User: The target is a bacterial protein, annotated as "Proline-tRNA ligase class II C-terminal domain-containing protein", and the sequence may be one domain of it. The binder is a nanobody.
Target sequence: MPERLDAFQAQLLEDAIARREQNSYRGVETIGELAEILDGSGGYVYTGWSGDPAVEERIKEETKGTLRCIPGEEFRSAEAPTKCIGGEGDATMEVVWARAY
Starting binder sequence: QVQLVESGGGLVQAGGSLRLSCGASGTVDSINLMGWYRQASGKQRELVASIARYGKTEYADSVKGRFTISRDNAKNTVYLQMNSLKPEDTAVYYCKAFTPTIGSVTHYWGQGTQVTVSS

Modelled complex:
Amino acid sequence: MPERLDAFQAQLLEDAIARREQNSYRGVETIGELAEILDGSGGYVYTGWSGDPAVEERIKEETKGTLRCIPGEEFRSAEAPTKCIGGEGDATMEVVWARAY
Amino acid sequence: QVQLVESGGGLVQAGGSLRLSCGASGTVDSINLMGWYRQASGKQRELVASIARYGKTEYADSVKGRFTISRDNAKNTVYLQMNSLKPEDTAVYYCKAFTPTIGSVTHYWGQGTQVTVSS
């Protein structure tokens, strides 16, 4: 019966979500803090972003981090960030930063 | 948990110098970044300087060349040497520590110390 297969697939998804959250950082306020995470353990850093490409370029230049995605509902922060990373302006979205290497 | 205790604030004439200290206690091995922020009356709190565990620094443009941040990892203490002080540097100075943990980050703040620069 496919019920046993469905339960196995649900467990695989739950395991993947848990593994991703173990590498995720939320509540980061500054580009310097983002840099410290990426220079240290690495992982996925969730921040607010205004959509301004200048901020994205600053992050790339200062941290080597790149914008990876807008997180799906299952990964979004429980409290949506209100400020753009870097301190200037309001966030219009939550995004994920990571380093390729 | 981390506690931050600031010292070294005060009143000084323009052109003078002060040295701020901030000692960290508690679970200090987890602190990655320490720094100084300041808030003048009616203004937003702004970064002054920060220093990573291994020495990388950042300074606000307004203080470059005049302020030097340093860190003694053995004492878990961060220092801000403030030279050539100007009235515009008058503010409450706050020590901040940043500790990333899985799933979250933690920011610790000191109580603040007043620096007043008279003309």
Where does the binder sit, and how far can the answers be trusted?

Model: Residues are counted along each chain as shown, not by an antibody numbering scheme. The structures are modelled, and every verdict on binding comes from a computed estimate of the interface; none of it is measured.

The site combines a helical stretch of the target rich in acidic residues, including Glu33, Glu36 and Asp39, with a loop running from about Ser24 to Thr30. Most of the binder's contacts come from its third loop, CDR3. There, binder Lys96 forms salt bridges with target Glu29 and Glu33, Phe98 and Pro100 lie against target Ile37, and Ile102, Gly103 and Val105 follow the target loop. Binder Leu33, in CDR1, sits against target Glu33 and Glu36.

User: Step one makes two swaps in that starting design: Leu33 to Tyr and Pro100 to Gly. What is at stake?

Model: Leu33 packs against target Glu33 and Glu36, while Pro100 covers target Tyr25 and Ile37. With both swapped, predicted binding is strongly reduced, so the starting design remains the best design so far. The model gives no pose clear enough to read new contacts from. One likely factor is that Gly has no side chain to replace Pro's packing, but the pair can't be separated here.

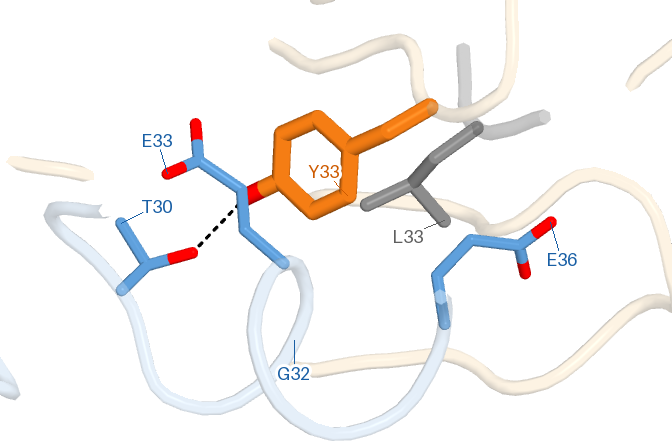
Leu33 to Tyr in binder CDR1, near target Thr30, Gly32, Glu33 and Glu36, with the old side chain in gray, the new one in orange and the target's residues in blue. The close-ups each come from a single predicted structure, whose polar contacts are dashed; the text follows the consensus of the predictions, so the two can differ.

User: Step two swaps Thr101 to Ser and His107 to Asn, both in CDR3. What changes?

Model: Thr101 only grazes target Tyr25. His107 does more, packing on target Glu29 and Glu33 and hydrogen-bonding to Glu33. The pair is predicted to be tolerated: binding is essentially unchanged, and the starting design is kept. Ser101 still grazes Tyr25, while the Asn107 side chain turns to the backbone of target Gly27. Val105 loses its backbone bond to target Arg26, but binder Asn32 now packs on target Glu36. A plausible reading is that these small gains and losses offset each other.

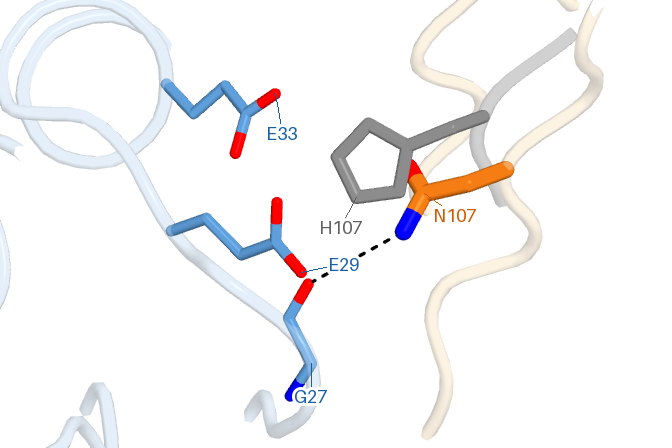
His107 to Asn in binder CDR3, with target Gly27, Glu29 and Glu33.

User: Step three swaps Phe98 to Tyr and Val105 to Ser. Both old residues look greasy. What do they cover?

Model: Phe98 packs on target Glu33 and Ile37. Val105 packs on target Tyr25, Gly27 and Val28, and its backbone pairs with that of Arg26. The double swap underperforms the best design so far in silico, so it is dropped. Tyr98 keeps Glu33 but loses Ile37. Ser105 keeps the backbone pairing and adds a side-chain hydrogen bond to the backbone of Arg26, yet packs only on Gly27. The likely cost is nonpolar packing given up for polar groups.

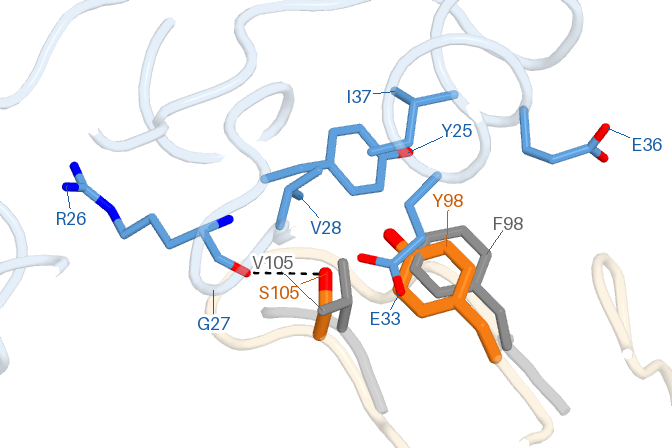
Phe98 to Tyr and Val105 to Ser in the binder, with target Tyr25, Arg26, Gly27, Val28, Glu33, Glu36 and Ile37.

User: Step four returns to position 98 with Phe98 to Leu, plus Gly103 to Met. What does Gly103 do?

Model: Its backbone hydrogen-bonds to the backbone of target Ser24, while Phe98 packs on Glu33 and Ile37 as before. This combination is predicted to be severely damaging, and the starting design stays in place. No reliable new contacts can be read. Leu is greasy but lacks Phe's aromatic ring, and Met puts a long side chain where there was none; either could contribute.

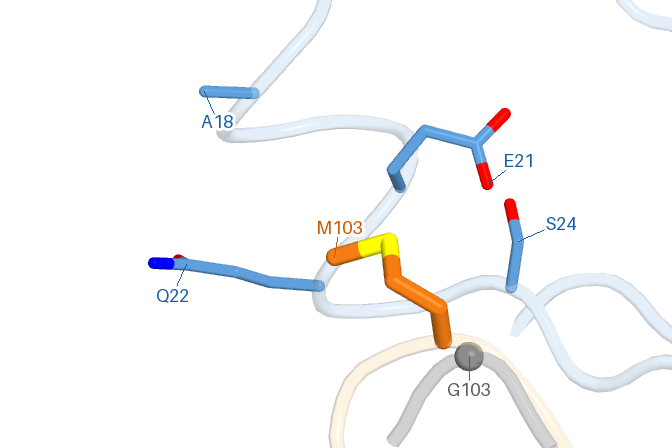
Gly103 to Met in binder CDR3, with target Ala18, Glu21, Gln22 and Ser24.

User: Step five swaps Ala52 to Tyr, in CDR2, and His107 to Lys. Lys would face acidic residues, wouldn't it?

Model: It would: His107 packs on target Glu29 and Glu33, with a hydrogen bond to Glu33. Ala52 merely grazes target Glu36. Even so, predicted binding is reduced, and the starting design is retained. The new side chains do make contacts: Tyr52 packs on Ala35 and Glu36, and Lys107 forms salt bridges with Glu29 and Glu33. But Pro100 comes off Tyr25, and the backbone pairings of Gly103 with Ser24 and Val105 with Arg26 are lost. The new contacts probably don't repay that disruption.

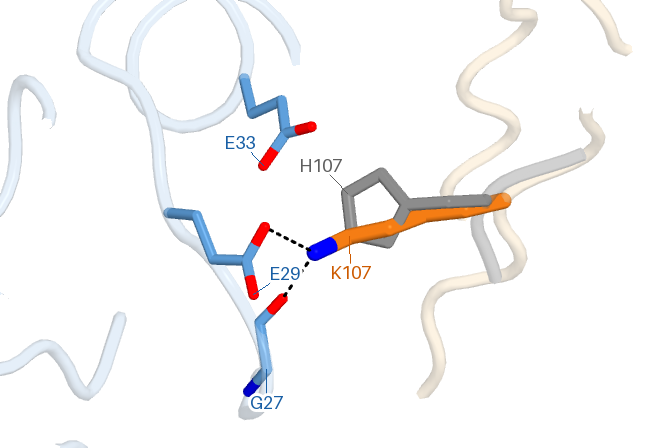
His107 to Lys in binder CDR3, with target Gly27, Glu29 and Glu33.

User: Step six swaps Leu33 to His and Phe98 to Asn. What are they replacing?

Model: They replace two nonpolar side chains: Leu33 against target Glu33 and Glu36, and Phe98 against Glu33 and Ile37. The result is a large predicted loss, so nothing is carried forward. The pose is too uncertain to list contacts. Putting more polar side chains at both packing positions is the likely problem, though the step can't divide the blame.

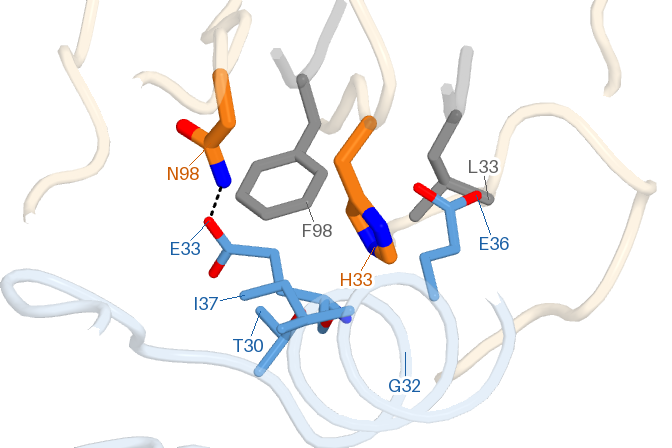
Leu33 to His and Phe98 to Asn in the binder, with target Thr30, Gly32, Glu33, Glu36 and Ile37.

User: Step seven swaps Lys56 to Arg, in CDR2, and Val105 to Tyr. What do the old residues touch?

Model: Lys56 barely reaches target Glu62. Val105 packs on Tyr25, Gly27 and Val28, with its backbone paired to Arg26. Together the swaps are predicted to be advantageous, and this becomes the best design so far. The binder shifts on the target. Arg56 now forms salt bridges with target Glu36 and Asp39 and packs on Ala35, while the Tyr105 side chain packs on Arg26 and hydrogen-bonds to its backbone. Asn32 also gains a hydrogen bond to Glu36. Some contacts go, including Lys96 with Glu29. Arg's positive charge among acidic residues is a likely contributor, but the two swaps aren't tested apart.

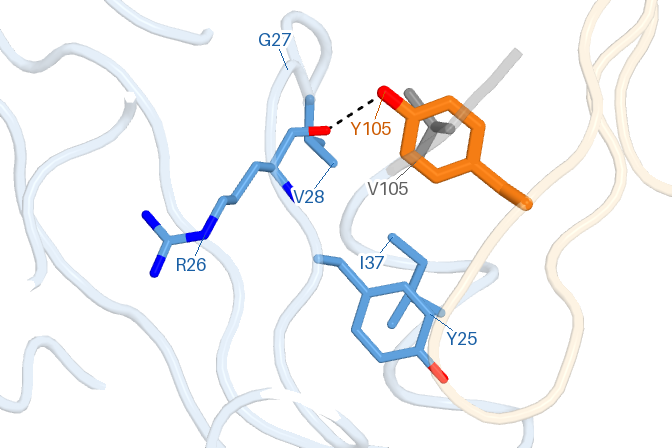
Val105 to Tyr in binder CDR3, with target Tyr25, Arg26, Gly27, Val28 and Ile37.

User: Step eight starts from that design, swapping Gly103 to Ser and Tyr105 back to Val. What are the current contacts?

Model: In the shifted pose, the backbone of Gly103 hydrogen-bonds to target Tyr25, and Tyr105 holds Arg26 as just described. The pair underperforms in silico, leaving the step-seven design as the best so far. Ser103 keeps the bond to Tyr25 and adds side-chain hydrogen bonds to the backbone of Glu21, Gln22 and Asn23. Val105 packs on Gly27 but loses Arg26, and Asn32 loses its hydrogen bond to Glu36. Val's side chain cannot hydrogen-bond as Tyr's does, which may explain part of the drop.

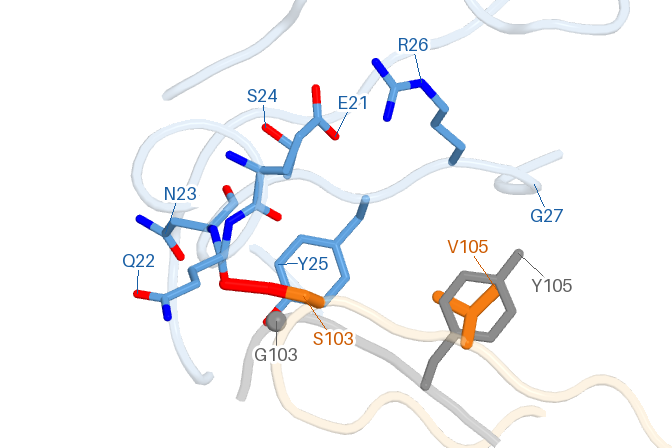
Gly103 to Ser and Tyr105 to Val in binder CDR3, with target Glu21, Gln22, Asn23, Ser24, Tyr25, Arg26 and Gly27.

User: Step nine swaps Ile102 to Leu and Gly103 to Thr. Isn't Ile to Leu a mild change?

Model: On paper, yes. Ile102 only skims target Gln22, Tyr25 and Ser41, and Gly103 supplies the backbone bond to Tyr25. Yet predicted binding falls sharply, and the best design so far is unchanged. The backbone bond to Tyr25 now comes from Leu102, while Thr103 makes only light contact with Gln22, Ser24 and Tyr25. The added side chain at 103 may disturb the loop, but the contacts alone don't account for so large a loss.

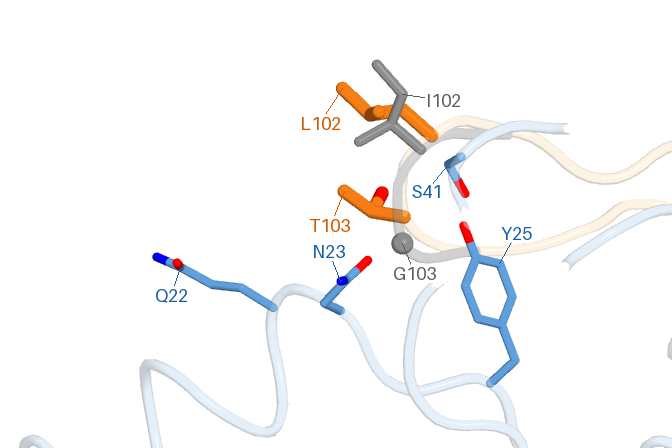
Ile102 to Leu and Gly103 to Thr in binder CDR3, with target Gln22, Asn23, Tyr25 and Ser41.

User: Step ten swaps Arg56 back to Lys and Tyr105 to Asp. What would be given up?

Model: Arg56 has its salt bridges with target Glu36 and Asp39 and its packing on Ala35; Tyr105 has its contacts with Arg26. The swaps are predicted to be strongly damaging, so both Arg56 and Tyr105 stay. No dependable pose emerges. The starting design also had Lys56, with Val105, and trailed by a smaller margin, so Asp105 is the likelier source of the extra harm. It lacks Tyr's aromatic bulk.

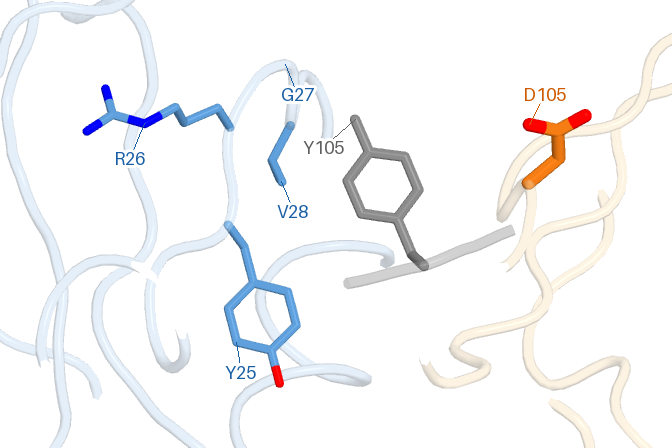
Tyr105 to Asp in binder CDR3, laid onto the earlier design's pose, with target Tyr25, Arg26, Gly27 and Val28.

User: Step eleven swaps Asn32 to Phe, in CDR1, and Gly103 to Ser. What does Asn32 contribute?

Model: It packs on target Glu36 and hydrogen-bonds to it, while Gly103 again provides the backbone bond to Tyr25. The double swap is far weaker in prediction and is set aside. New contacts can't be read with confidence. Phe's side chain cannot make Asn's hydrogen bond, which is one possible cause; Ser103 may also contribute.

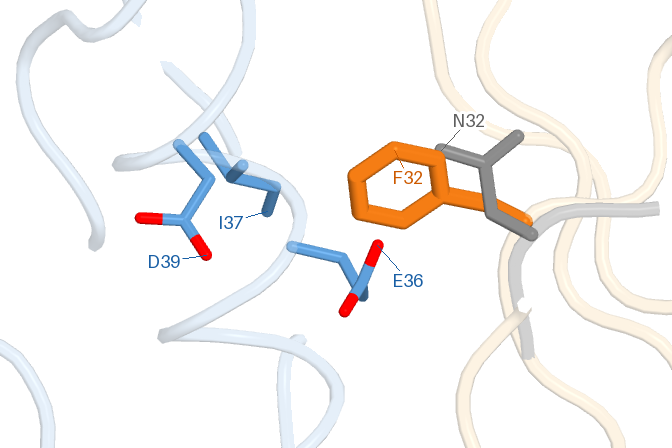
Asn32 to Phe in binder CDR1, laid onto the earlier design's pose, with target Glu36, Ile37 and Asp39.

User: Step twelve swaps Phe98 to Asn and Pro100 to Glu. What lies opposite them?

Model: Phe98 packs on target Glu33 and Ile37, and Pro100 on Glu36 and Ile37. Predicted binding is again strongly reduced, and the step-seven design holds its place. The model doesn't settle on a clear interface. Asn replaces an aromatic packing group, and Glu brings negative charge toward an already acidic surface, so both swaps look unfavorable on simple chemical grounds.

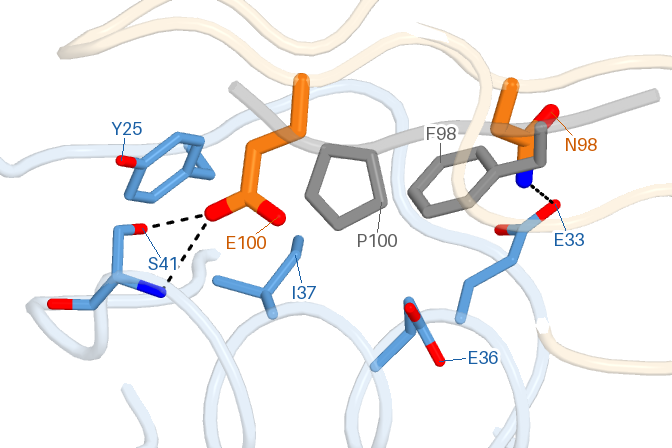
Phe98 to Asn and Pro100 to Glu in binder CDR3, with target Tyr25, Glu33, Glu36, Ile37 and Ser41.

User: Step thirteen swaps Asn32 to Pro and Ser104 to Arg. Is Ser104 important?

Model: Ser104 barely meets target Tyr25, whereas Asn32 packs on and hydrogen-bonds to Glu36. The pair underperforms the best design so far, though less severely than step twelve's, and it isn't kept. Pro32 only grazes Glu36, and Arg104 does little more than Ser did. Tyr105 gains packing on Tyr25 and Val28, but Pro100 loses Ile37. The missing hydrogen bond at position 32 is a reasonable suspect, since Pro's side chain cannot form one.

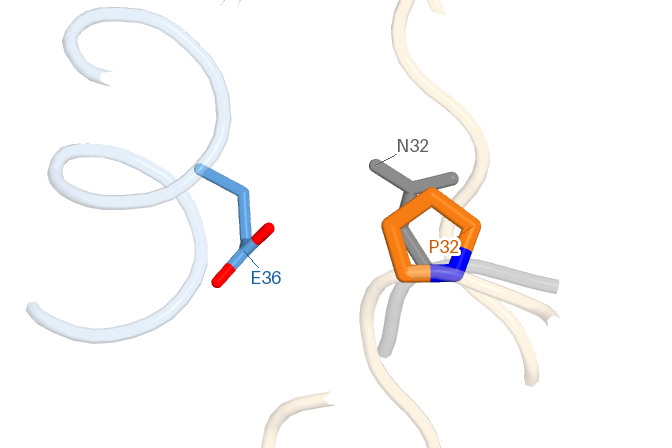
Asn32 to Pro in binder CDR1, with target Glu36.

User: Step fourteen swaps Glu58 to Tyr, in CDR2, and Lys96 to Thr. Both old residues are charged. What do they pair with?

Model: Glu58 forms a salt bridge with target Arg58 and a side-chain hydrogen bond to the backbone of Gly32. Lys96 forms a salt bridge with Glu33. Replacing both is predicted to be highly damaging, so both charges are kept. Tyr58 packs on Ile31 and Gly32, but Thr96 finds no steady partner. His107 picks up a hydrogen bond to Glu33. Losing two charge pairs at once is the probable reason, with their shares unknown.

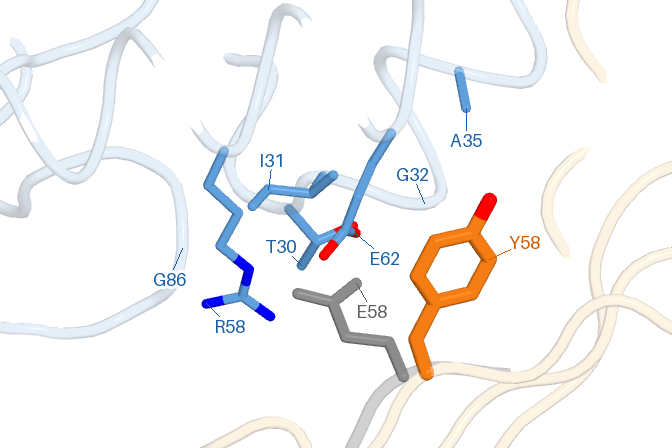
Glu58 to Tyr in binder CDR2, with target Thr30, Ile31, Gly32, Ala35, Arg58, Glu62 and Gly86.

User: Step fifteen swaps Thr99 to Ile and His107 to Asn. What are those residues doing in the current pose?

Model: Neither has a steady target contact. The pair nevertheless outperforms the best design so far in silico and replaces it. Ile99 still touches nothing steadily, and Asn107 only grazes Glu33. Phe98 gains packing on Glu36, while Asn32 loses its hydrogen bond to Glu36 and Pro100 loses Ile37. These contacts don't explain the gain. Asn107 made no difference alongside Ser101 in step two, but that was in another background, so neither swap can claim the credit.

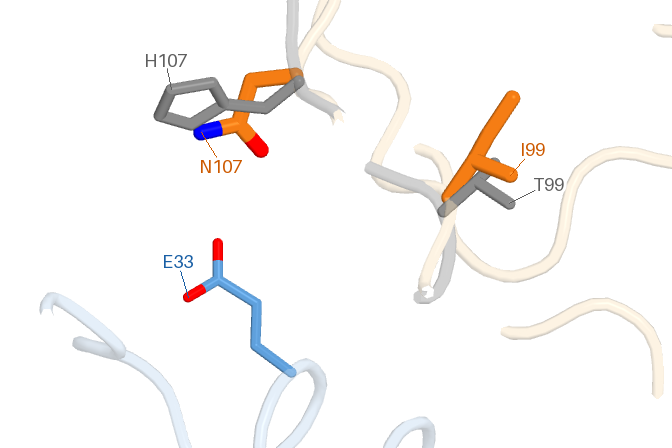
Thr99 to Ile and His107 to Asn in binder CDR3, with target Glu33.

User: Step sixteen, on this new best, swaps Leu33 to Tyr and Ile102 to Val. How do the old residues sit now?

Model: Leu33 packs on target Gly32, Glu33 and Glu36; Ile102 skims Tyr25 and Ser41. Predicted binding drops heavily, and the step-fifteen design stands. Tyr33 actually keeps all of Leu's packing and adds a hydrogen bond to Thr30, while Val102 makes only light contacts. Asn32 comes off Glu36. Nothing here explains the size of the loss.

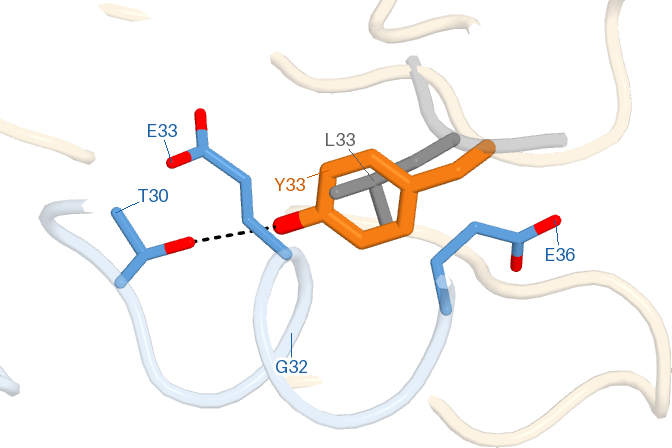
Leu33 to Tyr in binder CDR1, with target Thr30, Gly32, Glu33 and Glu36.

User: Step seventeen swaps Arg56 to Glu and Thr101 to Arg. What is the charge at 56 doing now?

Model: Arg56 forms a salt bridge with target Asp39, and the backbone of Thr101 hydrogen-bonds to Tyr25. The swaps are predicted to be severely damaging and are not carried forward. Arg101 keeps the backbone bond, but Glu56 has no steady contact, and both Asn32 and Pro100 lose Glu36. Reversing the charge near Asp39 is the likely main fault, though Arg101 can't be cleared.

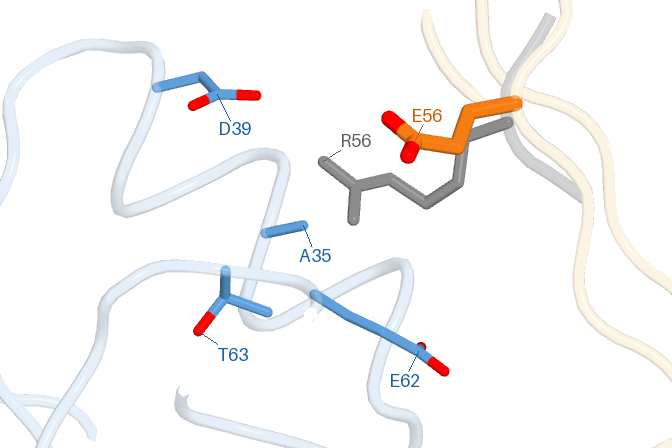
Arg56 to Glu in binder CDR2, with target Ala35, Asp39, Glu62 and Thr63.

User: Step eighteen swaps Thr101 to Phe and Gly103 to Val. Do their side chains matter, if the backbone makes the bonds?

Model: Both residues do use their backbones to hydrogen-bond to target Tyr25. With the larger side chains, however, the computed result is much worse, and the best design so far is unaltered. No trustworthy pose shows what replaces those bonds. Added bulk may keep the loop from lying as it did, but that is only an inference.

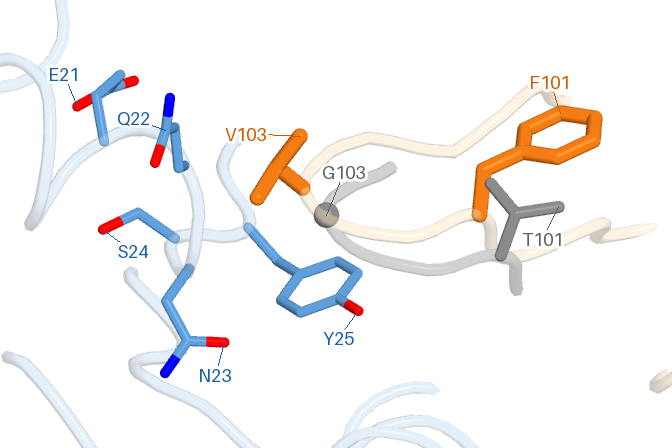
Thr101 to Phe and Gly103 to Val in binder CDR3, with target Glu21, Gln22, Asn23, Ser24 and Tyr25.

User: Which design is best overall?

Model: The one from step fifteen. It differs from the start by Lys56 to Arg, Thr99 to Ile, Val105 to Tyr and His107 to Asn, and its predicted binding is much improved over the start.
Final binder sequence: QVQLVESGGGLVQAGGSLRLSCGASGTVDSINLMGWYRQASGKQRELVASIARYGRTEYADSVKGRFTISRDNAKNTVYLQMNSLKPEDTAVYYCKAFIPTIGSYTNYWGQGTQVTVSS

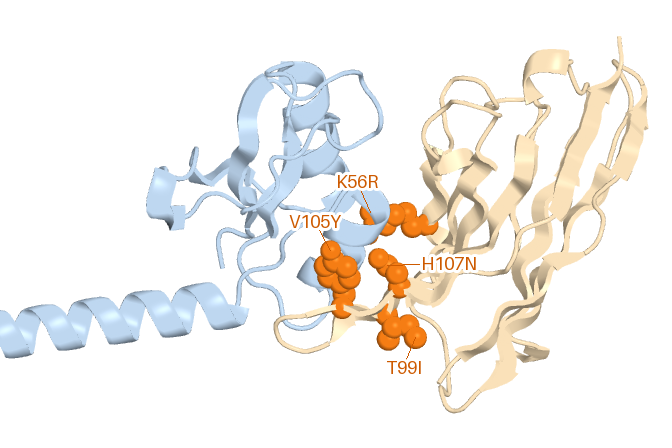
The whole final complex, with the target in pale blue, the binder in pale orange and the side chains that differ from the start as orange spheres.

User: So what does this target want from a binder?

Model: The predictions favor positive charge facing the acidic helices: Arg at 56 toward target Asp39, and Lys at 96 toward Glu33. More charge isn't automatically better, as Lys107 showed. Glu58 is worth keeping for its bond to the backbone of Gly32.

Between those charges, they favor nonpolar packing: Leu at 33, Phe at 98 and Pro at 100. Every replacement tried there accompanied a loss, although always with a second swap. Along the target loop, Gly at 103 and a small Thr or Ser at 101 suit the backbone bonding to Tyr25, and Tyr at 105 reaches the backbone of Arg26 and Gly27. Asn32 fits beside Glu36, but its hydrogen bond there isn't essential, since the final design lacks it.

What to avoid is negative charge at 56 or 100, polar replacements at 98, and added side chains at 103. Ile102 is best left alone, though its light contacts don't show why. The benefit of Ile99 with Asn107 is likewise unexplained, so it is a result to test, not a rule.